Researcher: The target is the nitrogen fixation protein NifX from Paenibacillus: MKIAFTSDDGLTVNAHFGQSLQFAIYKMTRSGAVELLEIRRIPTDSGQDEHGKIAARIAAVEDCALVFLMQIGASAAARVTRKKIMPVKVPGGSSIEGQLRRLQEMLRGTPPLWLAKIFNEEEALEEGEKQNGRAGR

The starting binder is a nanobody: EVQLVESGGGLVQPGGSLTLSCAASGFTFSDYYMAWYRQAPGKKRELVAAINPRGKTLYMDSVKGRFTISRDNAKNSVYLQMNSLRAEDTAVYYCARLPTSYPGKISWGQGTLVTVSS

In silico complex, binder last:
Amino acid sequence: MKIAFTSDDGLTVNAHFGQSLQFAIYKMTRSGAVELLEIRRIPTDSGQDEHGKIAARIAAVEDCALVFLMQIGASAAARVTRKKIMPVKVPGGSSIEGQLRRLQEMLRGTPPLWLAKIFNEEEALEEGEKQNGRAGR
Amino acid sequence: EVQLVESGGGLVQPGGSLTLSCAASGFTFSDYYMAWYRQAPGKKRELVAAINPRGKTLYMDSVKGRFTISRDNAKNSVYLQMNSLRAEDTAVYYCARLPTSYPGKISWGQGTLVTVSS
């Protein structure tokens, strides 16, 4: 699954979703293997209203299952949730590594239903792609 | 053109130490988030450590306290000091440059083999 961290330093969850300068994008497998995929920088644009600023950030995380953040406004949270992205609120300054470790621990045990569902749906899609999705037909 | 050249891999005994180096060229090194990844035989490539343009670091739990990532922006170089090496650290180690825009791609080095063997 892809996981976004609302992080202006790339190390900690230290920003409000609507005000972040960037997102750190990770991939985690069911086995708990972790990749840091990219740092997605949000262009500084003072010409957008609040709705447009939120839309830019939603677009930057639209391929993620989770977005870790310090704070999110109710309207933004509703829009993110409609996109099937779970906002996860954590204390400001929480380490990204600490959040990844918590997810890894959940996967080693009996994962919560919401986490199991994410991986079950991804594995079903990957299995369908292997059976049907060979490029070059 | 972006080039990342790793060096410093080799055979080392458990408990030993090794320093990996990555020489970077073809881009403004000081603007980029840099990382070390590793791939053990039969496993997926995984993150080991990362360093932001300002020198702030992140370590995966499996290496925290044993490995130190560093950078020298004047030399366009990234380093991985590996201490207290274990058999489980045996892998090909890759230097990586993270993209600064979306969408973007990770730029990979060729890799350097580290073997920890008793």
């Amino acid at each position: 699954m892809k996981i976004a961290f609302t992080s202006d330093d790339g190390l900690t969850v230290n920003a409000h979703f609507g005000q972040s300068l960037q997102f750190a994008i990770y991939k985690m497998t069911r086995s708990g293997a972790v990749e840091l995929l990219e740092i997605r920088r949000i262009p500084t644009d003072s010409g957008q209203d609040e709705h447009g600023k939120i839309a830019a950030r939603i677009a930057a995380v639209e391929d993620c299952a989770l977005v870790f953040l310090m704070q999110i406004g109710a309207s933004a949270a509703a829009r993110v949730t409609r996109k099937k992205i779970m906002p996860v609120k954590v204390p400001g300054g929480s380490s990204i590594e600490g959040q990844l470790r918590r997810l890894q621990e959940m996967l080693r045990g009996t994962p919560p239903l919401w986490l199991a569902k994410i991986f079950n749906e991804e594995e079903a899609l990957e299995e369908g792609e292997k059976q049907n999705g060979r490029a070059g037909r | 053109e972006v080039q990342l050249v790793e060096s410093g891999g080799g055979l080392v005994q458990p408990g030993g130490s090794l320093t990996l180096s990555c020489a970077a060229s073809g881009f403004t090194f000081s603007d980029y988030y840099m990382a070390w990844y590793r791939q053990a035989p039969g496993k997926k490539r995984e993150l080991v450590a990362a360093i932001n343009p300002r020198g702030k670091t992140l370590y995966m739990d499996s290496v925290k306290g044993r490995f130190t990532i560093s950078r020298d922006n004047a030399k366009n170089s990234v380093y991985l000091q590996m201490n207290s090496l274990r058999a489980e650290d045996t892998a090909v180690y890759y230097c990586a440059r993270l993209p600064t825009s979306y969408p973007g791609k990770i730029s990979w080095g060729q890799g350097t083999l580290v073997t920890v063997s008793s």

Where does it sit on the target?

Modeller: It lies along the target's strand residues Val34 to Arg41, also reaching the loop at Asp9 to Leu11 and the helix bearing Ile96, Glu97 and Arg101. Numbering is sequential along each chain, with no antibody scheme. All structures and binding effects here are computed, not measured, and may be mistaken.

Researcher: How does the binder's CDR3 variant p.Leu98Phe stack up against the start?

Modeller: Behind it on predicted binding. The binder's Leu98 rests against target Leu36, while the phenylalanine variant cannot be placed reliably. The ring may be too bulky for that space. The start remains the working design.

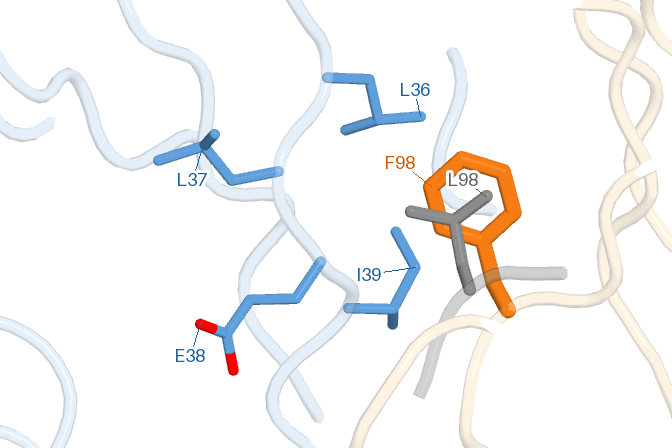
The p.Leu98Phe edit, with the old side chain gray, the new one orange and target residues Leu36 to Ile39 blue. In every panel, a dashed line is a polar contact in that particular model; the text follows the consensus of the predictions, so the two can differ.

Researcher: Would p.Tyr102Lys, also in CDR3, outcompete the working design for the target?

Modeller: No, it is expected to lose. The tyrosine lies against target Arg40, and no dependable arrangement emerges with lysine. Trading a flat ring for a positive charge beside an arginine plausibly turns packing into repulsion.

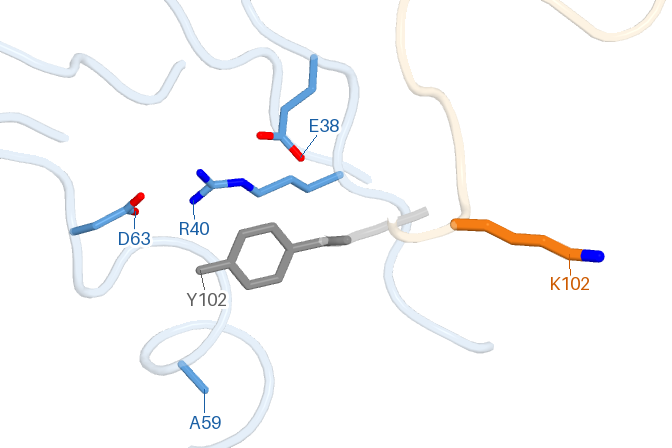
The p.Tyr102Lys variant laid onto the earlier pose, with target Glu38, Arg40, Ala59 and Asp63.

Researcher: Does p.Tyr33Trp in CDR1 strengthen the binder's hold?

Modeller: No, modelled binding gets weaker. The tyrosine contacts target Gly10 and Ile39 and hydrogen-bonds to the Gly10 backbone. Tryptophan's placement is uncertain, but it is larger and lacks the hydroxyl, so it probably cannot reproduce that fit.

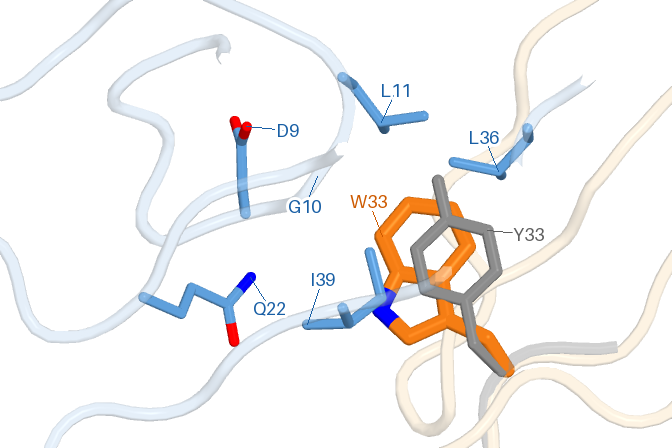
The p.Tyr33Trp variant laid onto the earlier pose, with target residues including Gly10, Gln22 and Ile39.

Researcher: Is p.Leu58Val in CDR2 a gain, a loss or neutral for binding?

Modeller: A predicted loss. Leucine spans target Leu11 and Ile96, and the valine variant has no trustworthy bound structure. The shorter side chain may be unable to reach both loop and helix.

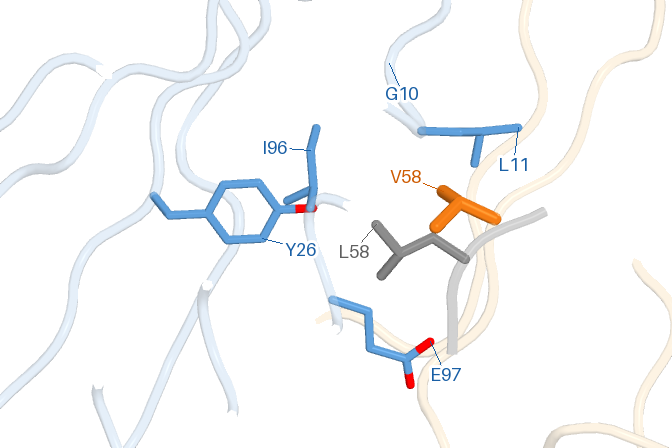
The p.Leu58Val edit with target residues including Leu11, Ile96 and Glu97.

Researcher: How does p.Thr100Lys in CDR3 look for binding?

Modeller: Poor; computed binding deteriorates. Threonine leans on target Arg41, whereas lysine's contacts are unresolved. A charged side chain may be hard to accommodate in this close contact.

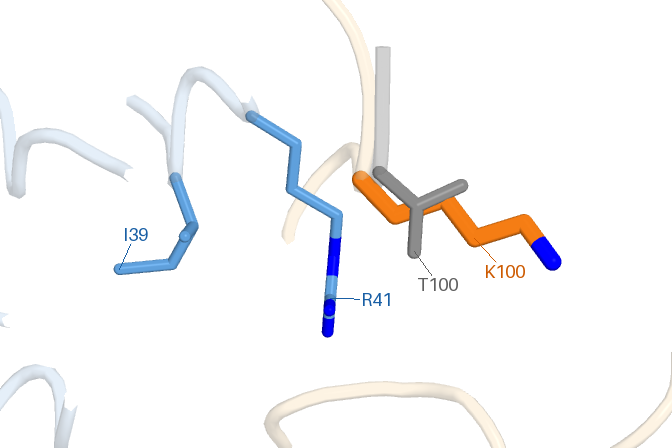
The p.Thr100Lys edit beside target Ile39 and Arg41.

Researcher: How does p.Pro103Gly in CDR3 compare with the working design?

Modeller: Ahead of it in predicted binding, so the edit is carried forward. Proline makes no consistent target contact, but glycine's backbone hydrogen-bonds to target Glu38. Glycine supplies flexibility and the amide hydrogen that proline lacks, which likely lets the loop engage that glutamate.

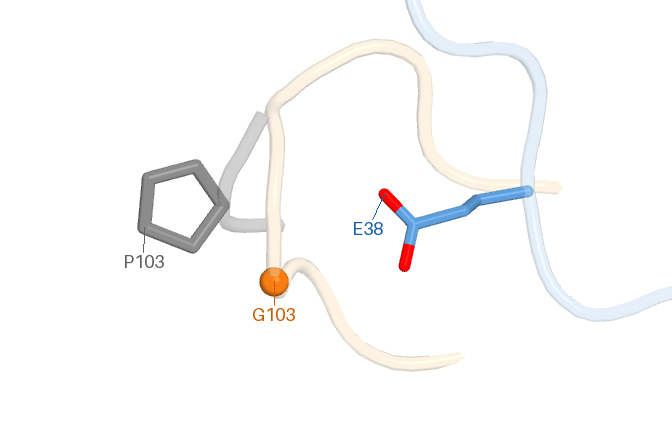
The p.Pro103Gly edit beside target Glu38.

Researcher: Would p.Ala50Trp in CDR2 outcompete this working design?

Modeller: No, it is predicted to lose by a wide margin. Alanine only grazes target Leu36, and with tryptophan the complex has no convincing arrangement. Light contact need not mean spare room: the large ring may wedge the surfaces apart.

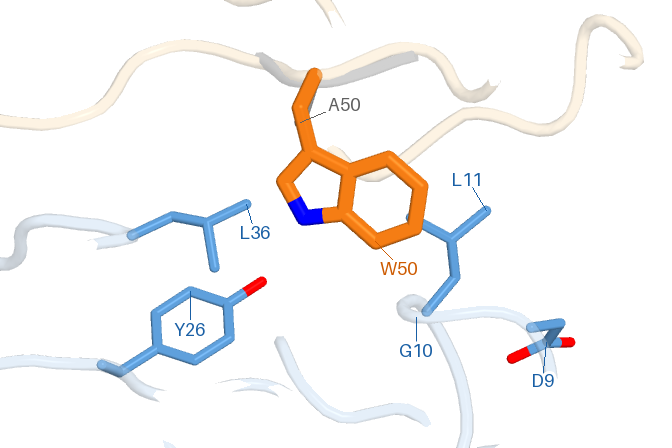
The p.Ala50Trp variant laid onto the earlier pose, with target residues including Leu11, Tyr26 and Leu36.

Researcher: Does p.Pro99Glu in CDR3 tighten the hold on the target?

Modeller: No, predicted binding gets much weaker. Proline nestles against target Leu37 and Glu38, and its backbone hydrogen-bonds to that of Ile39. The variant cannot be positioned with confidence. Glutamate may both loosen the loop's shape and repel target Glu38.

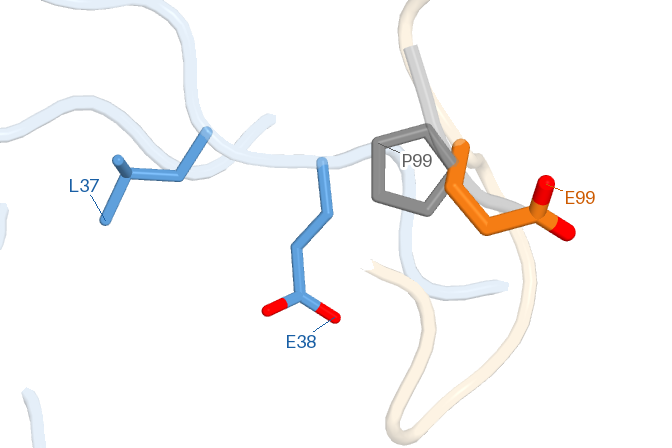
The p.Pro99Glu variant laid onto the earlier pose, with target Leu37 and Glu38.

Researcher: Label p.Lys56Gly in CDR2 as gain, loss or neutral.

Modeller: A large predicted gain, and it joins the working design. Lysine forms a salt bridge with target Asp9 and lies against Leu11, whereas glycine merely brushes Leu11. Those contacts do not explain the gain. Perhaps glycine lets the CDR2 turn adopt a less strained shape.

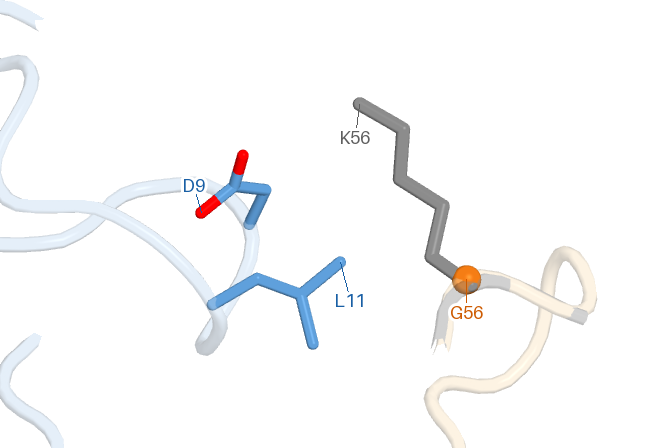
The p.Lys56Gly edit beside target Asp9 and Leu11.

Researcher: How does the neighbouring edit p.Thr57Ala look?

Modeller: Promising: modelled binding improves, and the edit is kept. Threonine and alanine both just skim target Leu11, so the contacts offer no reason. An indirect effect on the shape of CDR2 is possible.

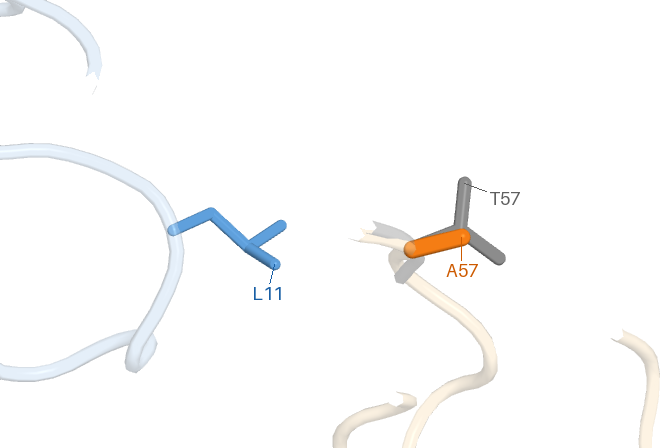
The p.Thr57Ala edit beside target Leu11.

Researcher: How does p.Asp31Thr in CDR1 stack up against the working design?

Modeller: Roughly level in predicted binding, so the aspartate stays. Either residue hydrogen-bonds to target Arg41 through its own backbone, which may be why the side chain matters little. Elsewhere, the salt bridge from binder Asp61 to target Arg101 disappears without an evident net cost.

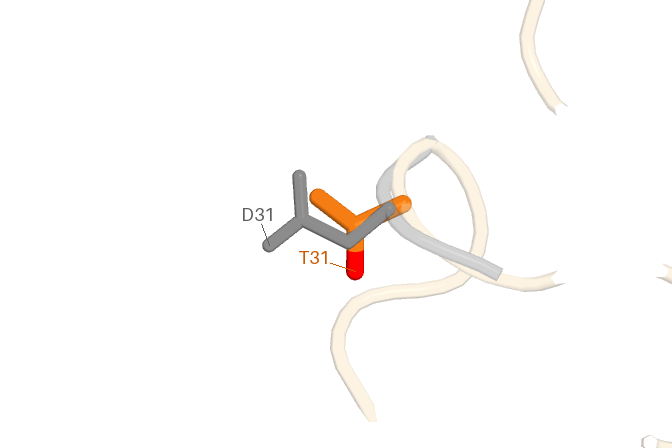
The p.Asp31Thr edit, with no target residue close enough to draw.

Researcher: Would p.Thr100Glu in CDR3 outcompete the working design?

Modeller: No, it is expected to lose heavily. In the working design, threonine sits against target Arg41 and their backbones share a hydrogen bond; glutamate yields no reliable complex. An opposite charge might seem ideal beside arginine, but taken with the lysine variant, this suggests that neither charge suits the position.

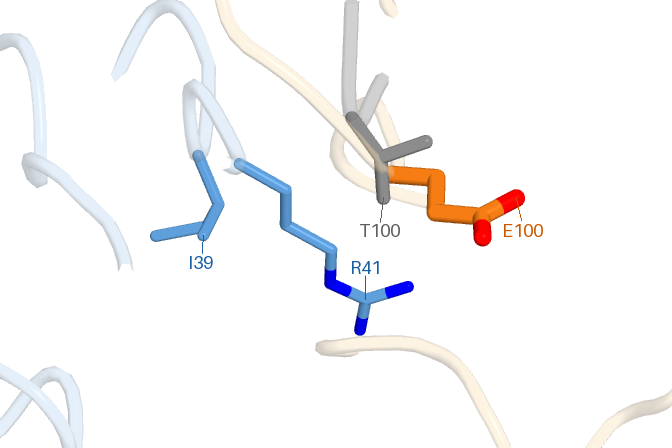
The p.Thr100Glu variant laid onto the earlier pose, with target Ile39 and Arg41.

Researcher: Does p.Ser101Leu in CDR3 strengthen the binder's grip?

Modeller: No, computed binding gets far weaker. Serine lightly touches target Glu38 and Ile39, and leucine retains only the faint Glu38 contact. Binder Thr100 also loses its backbone hydrogen bond to target Arg41. The larger, hydrophobic side chain may shift the loop.

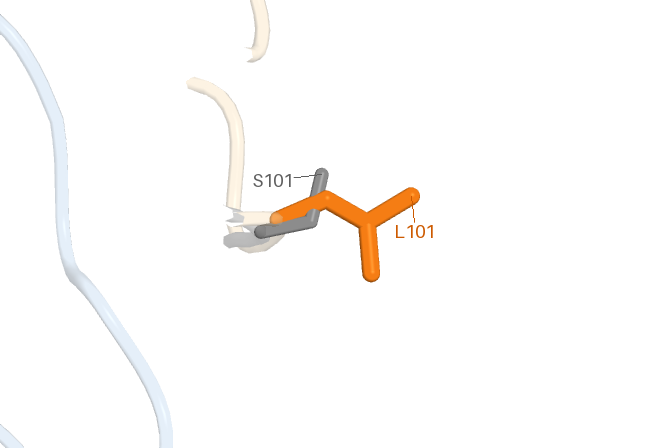
The p.Ser101Leu edit, with no target residue near enough to show.

Researcher: Is p.Thr100Gln a gain, a loss or neutral?

Modeller: Neutral in the prediction, so threonine stays. Glutamine still rests against target Arg41, although the backbone hydrogen bond goes. Since glutamine is about the size of glutamate, charge looks a likelier problem here than length.

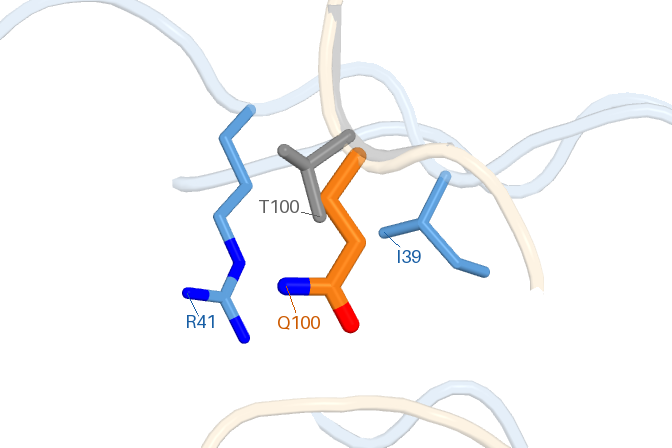
The p.Thr100Gln edit beside target Ile39 and Arg41.

Researcher: How does p.Ile106Asn in CDR3 look for binding?

Modeller: Very poor; predicted binding deteriorates sharply. Isoleucine packs against target Leu37, while asparagine hardly reaches Leu36 and Leu37. Binder Pro99 and Thr100 lose their backbone hydrogen bonds to target Ile39 and Arg41, and binder Tyr33 loses its packing against target Asp9. The hydrophobic contact probably anchors CDR3 along the strand.

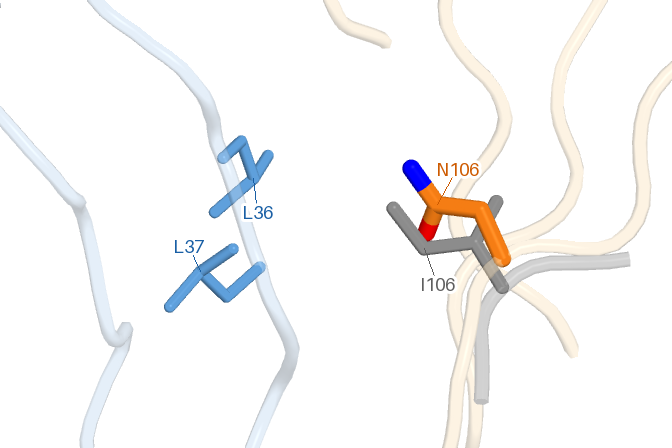
The p.Ile106Asn edit beside target Leu36 and Leu37.

Researcher: How does p.Leu98Ile in CDR3 compare with the working design?

Modeller: Ahead of it in modelled binding, and the edit is kept. Isoleucine preserves leucine's contact with target Leu36 and adds Glu38, although binder Thr100 loses its backbone hydrogen bond to target Arg41. Branching closer to the backbone may fit the strand better without adding phenylalanine's bulk.

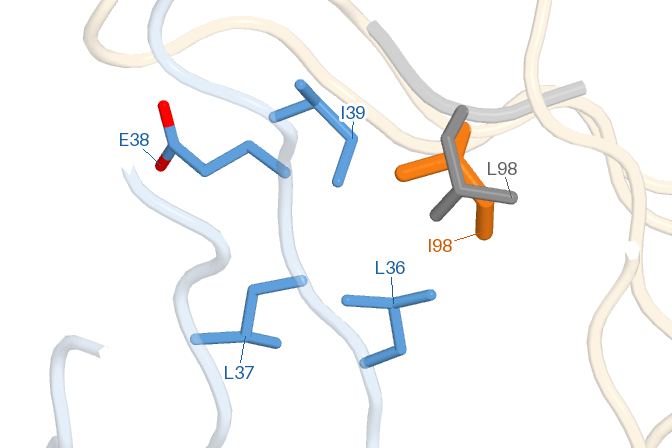
The p.Leu98Ile edit with target Leu36, Leu37, Glu38 and Ile39.

Researcher: Which design ranks best overall?

Modeller: The one carrying p.Lys56Gly/p.Thr57Ala/p.Leu98Ile/p.Pro103Gly. It is predicted to bind far better than the start, and its interface is modelled with confidence. Its sequence is: EVQLVESGGGLVQPGGSLTLSCAASGFTFSDYYMAWYRQAPGKKRELVAAINPRGGALYMDSVKGRFTISRDNAKNSVYLQMNSLRAEDTAVYYCARIPTSYGGKISWGQGTLVTVSS

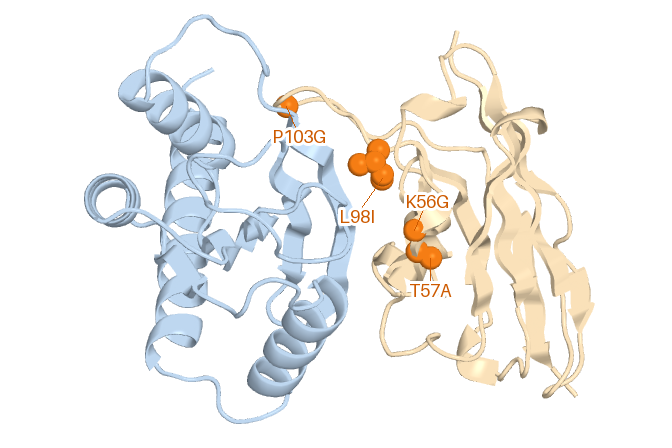
The whole final complex, with the target pale blue, the binder pale orange and side chains that differ from the start as orange spheres.

Researcher: What does this target want from a binder?

Modeller: The predictions favor a CDR3 that fits closely along the target's strand. Binder Ile98, Pro99 and Ile106 supply compact hydrophobic packing against target Leu36 to Glu38, while the backbones of binder Pro99 and Gly103 hydrogen-bond to target Ile39 and Glu38. The loop fares best with uncharged threonine or glutamine at 100, small serine at 101 and tyrosine at 102, which in the final model lies against target Arg40 and Ala60 and hydrogen-bonds to Glu62.

Outside CDR3, they favor binder Tyr33 against the target's Asp9 and Gly10, a leucine at binder position 58 that reaches the helix, and small residues at 56 and 57. The modelled framework contributes too, though no variant tests it: binder Tyr37, Leu47 and Met60 meet target Val34 to Leu36, and binder Asp61 and Lys64 form salt bridges with target Arg101 and Glu97.

On the binder, the predictions argue against larger rings at 33, 50 and 98, valine at 58, leucine at 101, charged replacements at 99, 100 and 102, and a polar side chain at 106. Overall they favor snug packing and loops whose backbones can meet the target over extra bulk or charge.